The starting design is a 66-residue minibinder that lays two helices against its target, an EfeO-type cupredoxin-like domain-containing protein from Alicyclobacillus.

The target sequence: MGLTTVYTSTLTAHAQVSYNVTLTDSGISPATMSASEGEPVSMTIINRGTKVHNFVLPAFFIFTSNLQPGSSTSAKFTPDKTGSFPYYSDTGGQPEPGLRGTMAVH

The starting binder: DEDELDEEDLRDIIRFMENMTEEMEQAMRRNGSGSLTPEEIGQFFYYFLMFLGWLRERRRRRRRRQ

Modelled complex:
Amino acid sequence: MGLTTVYTSTLTAHAQVSYNVTLTDSGISPATMSASEGEPVSMTIINRGTKVHNFVLPAFFIFTSNLQPGSSTSAKFTPDKTGSFPYYSDTGGQPEPGLRGTMAVH
Amino acid sequence: DEDELDEEDLRDIIRFMENMTEEMEQAMRRNGSGSLTPEEIGQFFYYFLMFLGWLRERRRRRRRRQ
């Protein structure tokens, strides 16, 4: 167990949470995301549906452009308030039935 | 003319602008053209108006009672 490269084992980062968010034509996965106040959240958002979708989490000012099928985007925020906050797809300002979830911040 | 923005308002404005800038850059890369489409311009403008409305209403409730 000699001196190992630092590239593989010793990088310590601040605590953070990451989610893979999948948009489909019928829903958003996960339907619930959890985070702690002050802890950075990172999201990779991919449209796996056949229709155009966006993703909005207004409480933390996350608003994506419309994503074509197969496209992805990323978004980051650090929650500065606790509570339950909705996220959803409303492609072009029109709510999409069933495409919603909750960001729970503690 | 307007009331002074407090620290919370300024933080939210900066956070909104940072998030919107990041998403605009990603949208331009996805388009392959280095520019936003007319639909994207309209969409980002809608988000901007929605944010301004939200901020004005929160500031009114918080600071001005008549």

At one end of the interface, the binder's Phe16, Met20, Tyr47, Phe51 and Trp54 gather around the target's Phe61 and Phe63. At the other, the binder's Glu23, Gln26, Arg30 and Gln43 form hydrogen bonds across the target's Ser65–Asn66 loop and the strand carrying Thr73 and Ser74.

All structures and binding changes here come from computer predictions, not measurements. Each mutant is compared with the working design, the best so far.

## Arg30→Asn

Can a shorter polar residue stand in for the binder's Arg30, which hydrogen-bonds to the target's Ser65, Thr73 and Ser72 backbone? Arg30→Asn is predicted to bind far worse and is dropped. The mutant cannot be placed reliably on the target, so its contacts are unknown. Asparagine probably lacks the reach to bridge loop and strand.

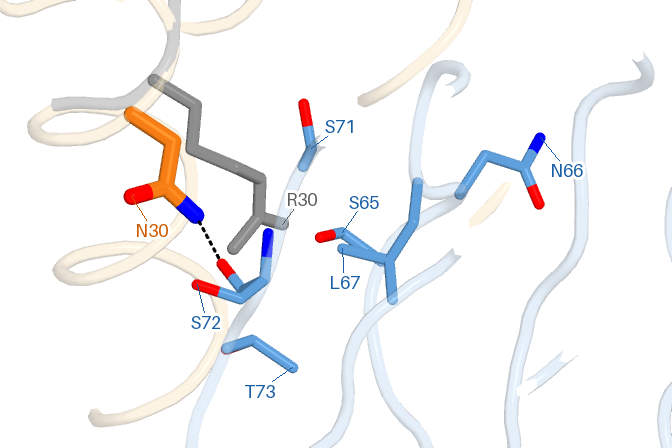
Arg30→Asn near the target's Ser65, Ser72 and Thr73, with the old side chain gray, the new one orange and target residues blue. Dashes in these pictures mark polar contacts in a single prediction; the text follows the consensus of the predictions, so the two can differ.

## Gln43→Tyr

The binder's Gln43 rests against the target's Ser65 and Asn66, hydrogen-bonding to the latter's side chain and backbone. What happens with Gln43→Tyr? Predicted affinity decreases sharply, so glutamine stays. No trustworthy bound structure emerges, but a rigid ring would plausibly struggle to reproduce the bonds of a flexible amide.

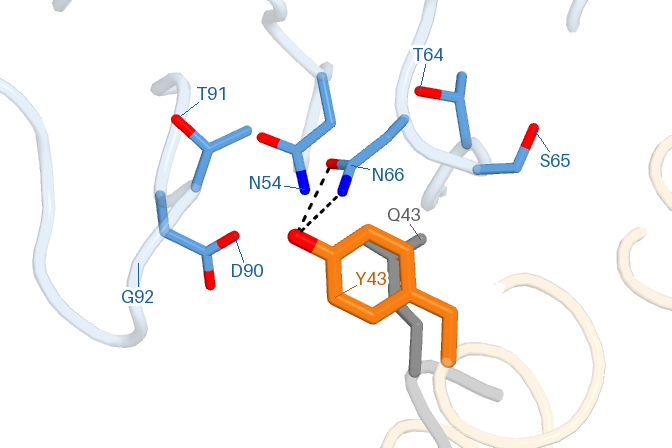
Gln43→Tyr beside the target's Thr64, Ser65 and Asn66.

## Glu23→Gln

Does charge matter at the binder's Glu23, which touches the target's Thr64 and hydrogen-bonds to Ser65 and Thr73? Glu23→Gln is expected to enhance affinity, and it joins the working design.

Gln23 keeps the Thr64 contact and the Thr73 bond, and trades its bonds to Ser65 for one to the Ser74 backbone. These target partners are all uncharged. A neutral amide probably costs less to pull out of water than a carboxylate, and it can donate hydrogen bonds as well as accept them.

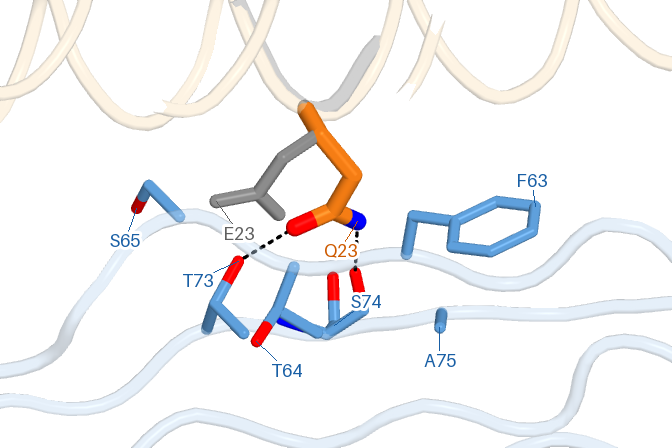
Glu23→Gln among the target's Thr64, Ser65, Thr73 and Ser74.

## Arg60→Glu

What does reversing a charge do at Arg60, late in the binder's second helix and without lasting target contact? Arg60→Glu is predicted to be neutral and is not kept. Glutamate also stays clear of the target, which likely explains the indifference. Elsewhere, the binder's Asn19 picks up a contact with the target's Ile62, to no evident effect.

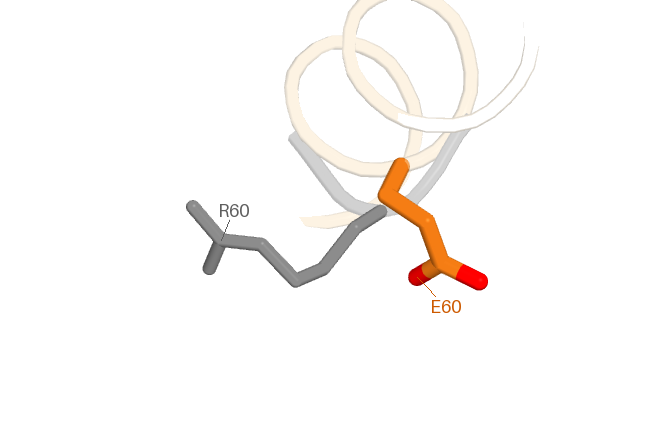
Arg60→Glu, with no target residue close enough to draw.

## Met50→Trp

The binder's Met50 only grazes the target's Phe63 and Tyr88. How does a bulkier side chain fare? Met50→Trp is predicted to bind better and is carried forward alongside Gln23.

Trp50 settles against the target's Pro58, Phe61 and Phe63. Its broad indole ring seems to cover hydrophobic surface that methionine left underused, and both proline and phenylalanine make good partners for an aromatic face.

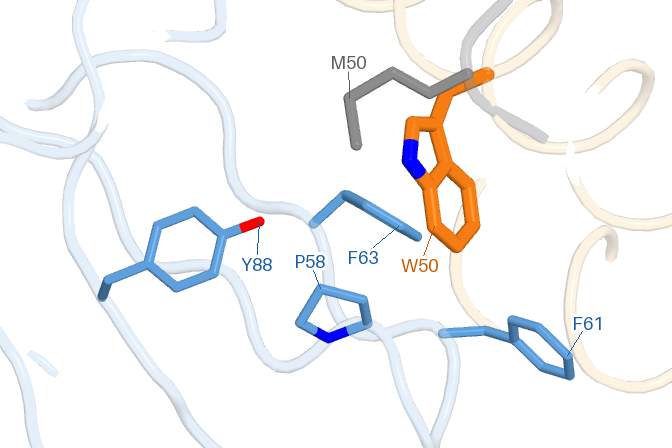
Met50→Trp near the target's Pro58, Phe61, Phe63 and Tyr88.

## Phe51→Tyr

What would a hydroxyl do on the binder's Phe51, which leans on the target's Phe61? Phe51→Tyr is expected to hurt, and phenylalanine stays. Tyr51 still touches Phe61, but the binder's neighboring Trp50 no longer does. The hydroxyl gains no hydrogen bond to the target and may unsettle the aromatic cluster.

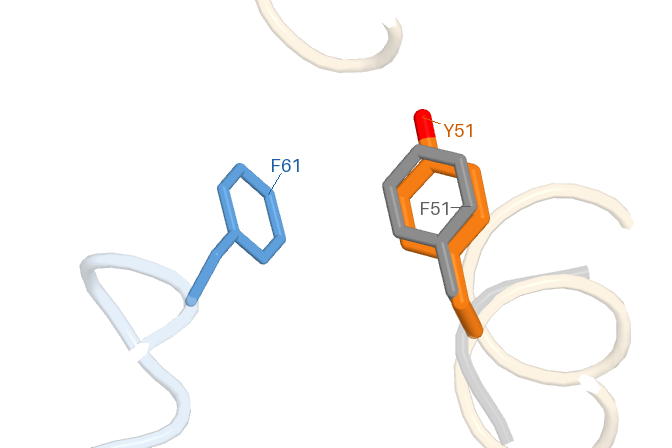
Phe51→Tyr next to the target's Phe61.

## Arg15→Met

The binder's Arg15 forms a salt bridge with the target's Asp80. What if it becomes hydrophobic? With Arg15→Met, predicted affinity hardly moves, so the working design is unchanged. Met15 lies against the target's Phe60 and Phe61, while the binder's Asn19 gains contact with the target's Ile62. The added packing may offset the lost bridge, or neither may count for much.

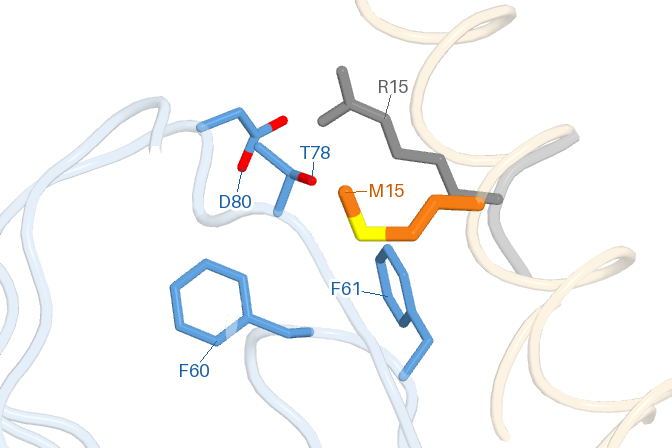
Arg15→Met near the target's Phe60, Phe61 and Asp80.

## Phe48→Ala

Phe48, in the binder's second helix, has no consistent contact with the target. Does its ring matter? Phe48→Ala is predicted to leave binding about the same and is not adopted. Alanine makes no contact either, suggesting that this position lies outside the interface. Any role for the ring in the binder's own stability is a separate matter.

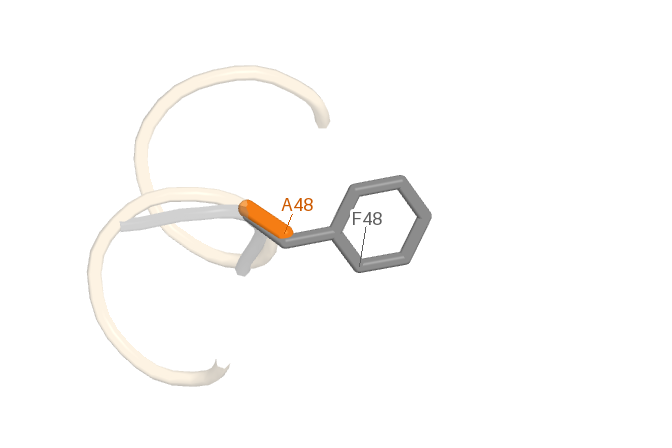
Phe48→Ala, with no target residue within drawing range.

## Ala27→Gln

The binder's Ala27 just brushes the target's Ser65. What comes of a longer polar side chain? Ala27→Gln is expected to neither help nor hurt, and alanine remains.

Gln27 touches Ser65 and hydrogen-bonds to it. However, the binder's Gln43 loses its contact with Ser65 and its bond to the target's Asn66 backbone, and the binder's Glu39 loses a bond to Asn66. The newcomer appears to compete with its neighbors for the same loop.

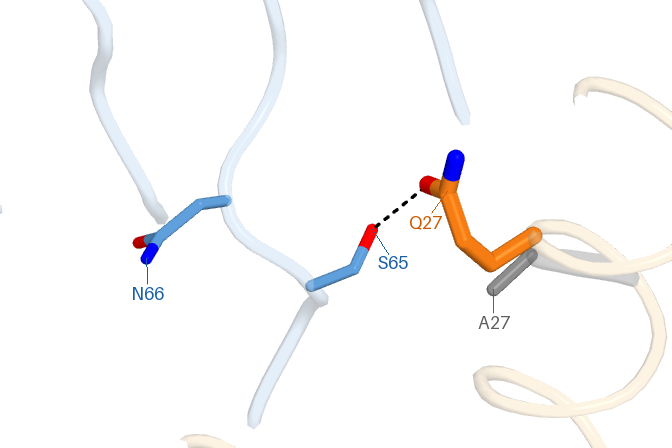
Ala27→Gln beside the target's Ser65 and Asn66.

## Gln43→Trp

How does tryptophan compare with the binder's Gln43, which nestles against the target's Ser65 and bonds to Asn66? Gln43→Trp is expected to reduce affinity and is set aside.

Trp43 bonds to the target's Thr64 backbone and touches Ser65 and Gly93, but the Asn66 bonds are gone. The binder's Tyr47 also stops resting against Thr64. As with tyrosine, a large ring seems a poor substitute for the amide.

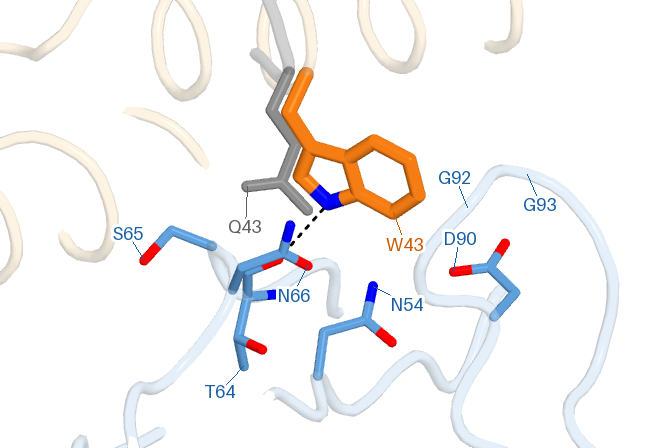
Gln43→Trp among the target's Thr64, Ser65, Asn66 and Gly93.

## Tyr47→Lys

The binder's Tyr47 lies against the target's Val56, Phe63 and Thr64, and hydrogen-bonds to Asn54 and the Thr64 backbone. Can lysine do that job? Tyr47→Lys is predicted to be strongly deleterious, so tyrosine stays.

Lys47 retains only the Phe63 contact. The damage spreads, with the binder's Glu39 and Gln43 each losing a bond to the target's Asn66, and Gln43 slipping off Ser65. Tyrosine's combination of ring and hydroxyl probably anchors this region in a way that a flexible, charged chain cannot.

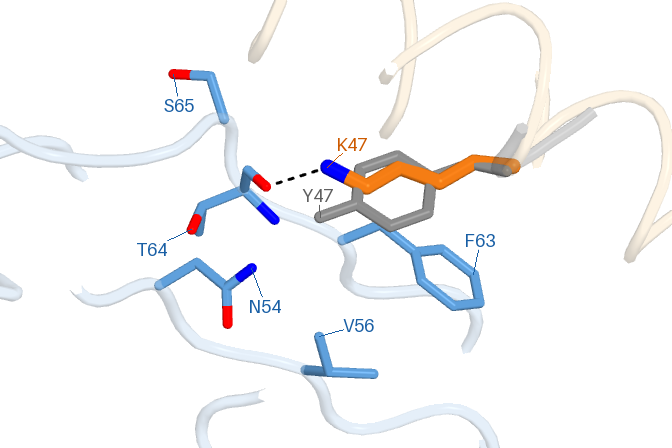
Tyr47→Lys facing the target's Asn54, Val56, Phe63 and Thr64.

## Arg65→Gln

Does the charge on Arg65 count, at the binder's far end and with no regular target partner? Arg65→Gln makes no real difference to predicted affinity and is left out. Glutamine finds no partner either, so the position is probably too remote to matter.

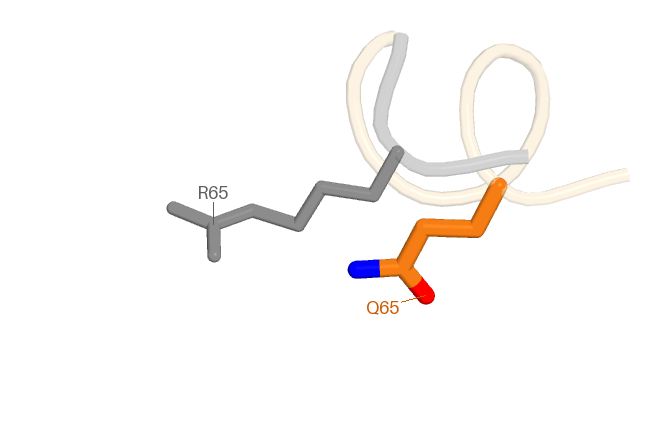
Arg65→Gln, with no target residue near enough to show.

## Gly42→Ala

Gly42 sits in the binder's second helix without engaging the target. What does adding a methyl group do? The prediction for Gly42→Ala is neutral, and glycine is retained. Ala42 does not engage the target either. Alanine generally suits helices better than glycine, but any such advantage does not show in the modelled binding.

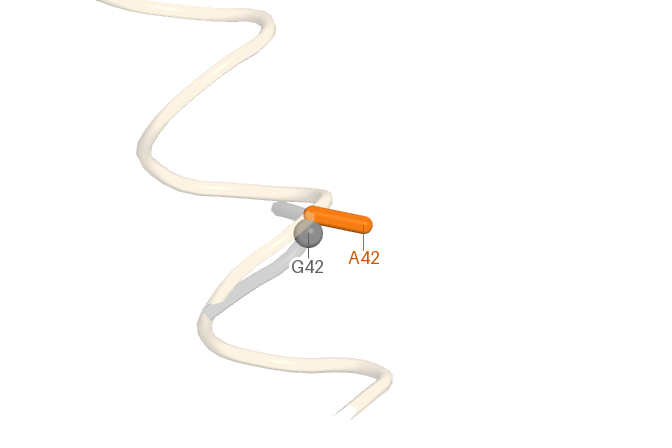
Gly42→Ala, with no target residue close enough to appear.

## Asn19→Ser

The binder's Asn19 hydrogen-bonds to the target's backbone at Phe60 and Phe61. Is a smaller polar residue enough? Asn19→Ser is predicted to bind about as well, and the working design stands. Ser19 holds on to the Phe61 bond and lets go of Phe60, suggesting that the latter contributes little.

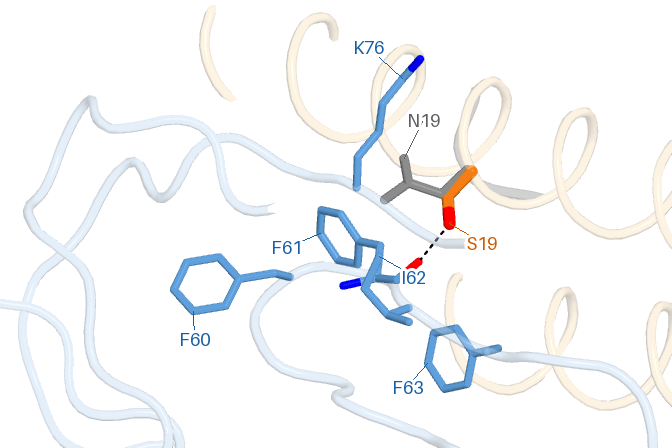
Asn19→Ser alongside the target's Phe60 and Phe61.

## Glu39→Gln

What happens when the binder's Glu39, hydrogen-bonded to the target's Asn66, gives up its charge? Predicted affinity stays level with Glu39→Gln, which is not taken forward. Gln39 makes no persistent target contact, so the original bond looks dispensable. The same chemical swap was predicted to help at binder position 23, a reminder that its value depends on the surroundings.

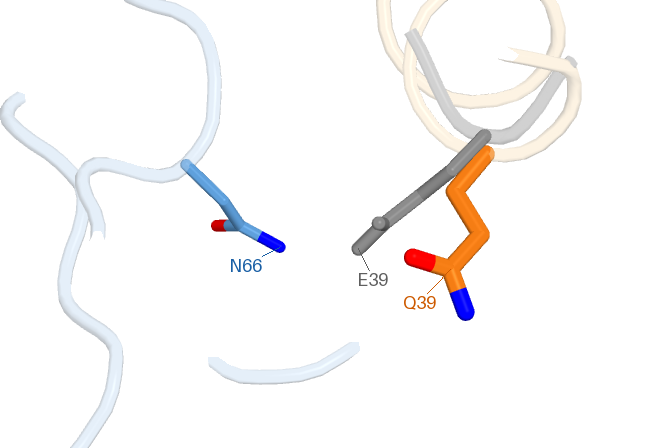
Glu39→Gln near the target's Asn66.

## Gln43→Tyr alongside Gln23 and Trp50

The binder's Gln43 still touches the target's Ser65 and bonds to Asn66. How does Gln43→Tyr fare now that the binder carries Gln23 and Trp50? It is predicted to bind worse, though by less than before, and glutamine stays.

This time there is a structure to read. Tyr43 abandons Asn66, touches the target's Thr64 and Ser65, and bonds to Asn54 and the Thr64 backbone. The binder's Tyr47 loses its own ties to Asn54 and Thr64, bonding to the target's Asp90 instead. Like tryptophan, the new ring appears to intrude on Tyr47's territory while leaving glutamine's job undone.

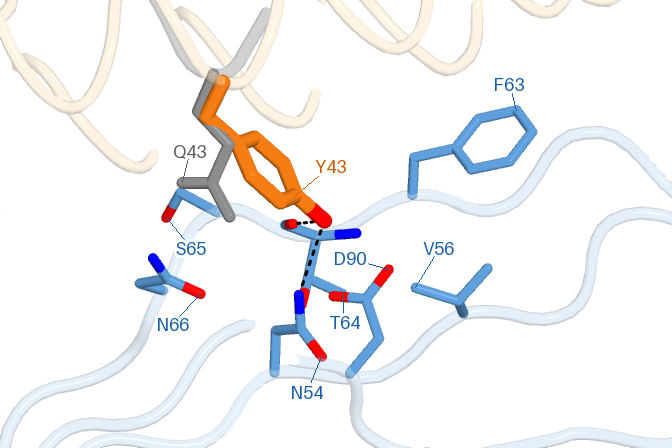
Gln43→Tyr amid the target's Asn54, Thr64, Ser65, Asn66 and Asp90.

## Asn19→Leu

Does the binder's Asn19, bonded to the backbone of the target's Phe60 and Phe61, need to be polar? Asn19→Leu is predicted to be neutral and is not kept. Leu19 exchanges those bonds for nonpolar contact with the target's Phe61 and Ile62. Taken with the serine mutant, this suggests a tolerant position where packing and hydrogen bonding serve about equally.

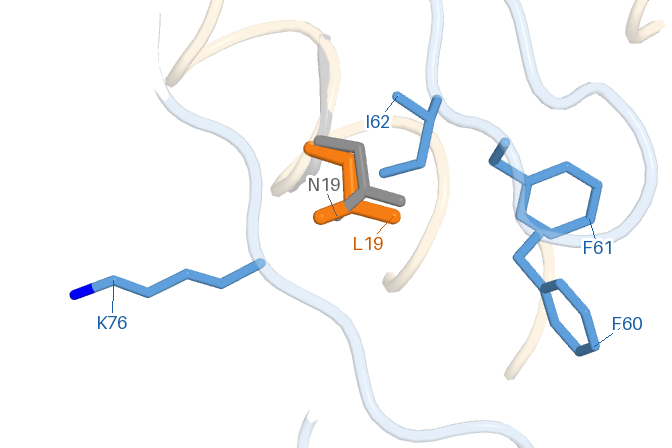
Asn19→Leu beside the target's Phe60, Phe61 and Ile62.

## What this target wants

The best design carries Glu23→Gln and Met50→Trp. It has a confidently modelled interface and is predicted to bind far better than the starting design.

Its sequence: DEDELDEEDLRDIIRFMENMTEQMEQAMRRNGSGSLTPEEIGQFFYYFLWFLGWLRERRRRRRRRQ

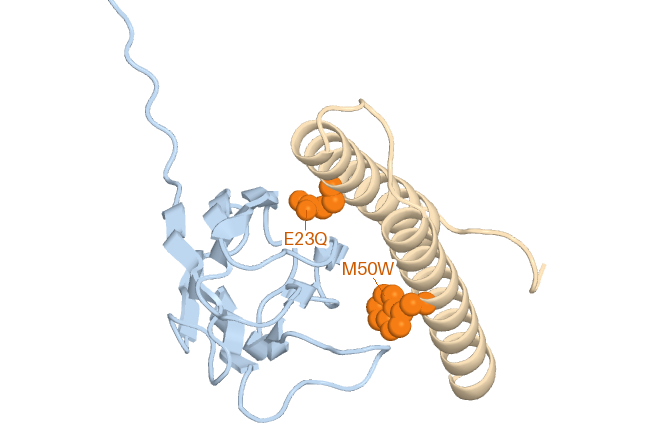
The whole final complex, with the target pale blue, the binder pale orange and the changed side chains, Gln23 and Trp50, as orange spheres.

Around the target's Pro58, Phe61 and Phe63, the predictions favor broad aromatic coverage, with tryptophan at binder position 50 and phenylalanine over tyrosine at 51. The binder's Phe16 and Trp54 also line this patch, though neither was varied. At binder position 47 they favor tyrosine, whose ring meets the target's Val56 and Phe63 while it hydrogen-bonds to Asn54 and Thr64.

Along the target's Ser65–Asn66 loop and Ser72–Ser74 strand, the predictions favor long polar side chains: neutral glutamine at binder positions 23 and 43, and arginine at 30. They argue against shortening position 30 to asparagine, forcing a large ring into 43, or putting lysine at 47.

The swaps tried at binder positions 15, 19, 27, 39, 42, 48, 60 and 65 leave predicted affinity about where it was. New contacts appear to pay off when they use open target surface, and to offer little or do harm when they displace a well-placed neighbor.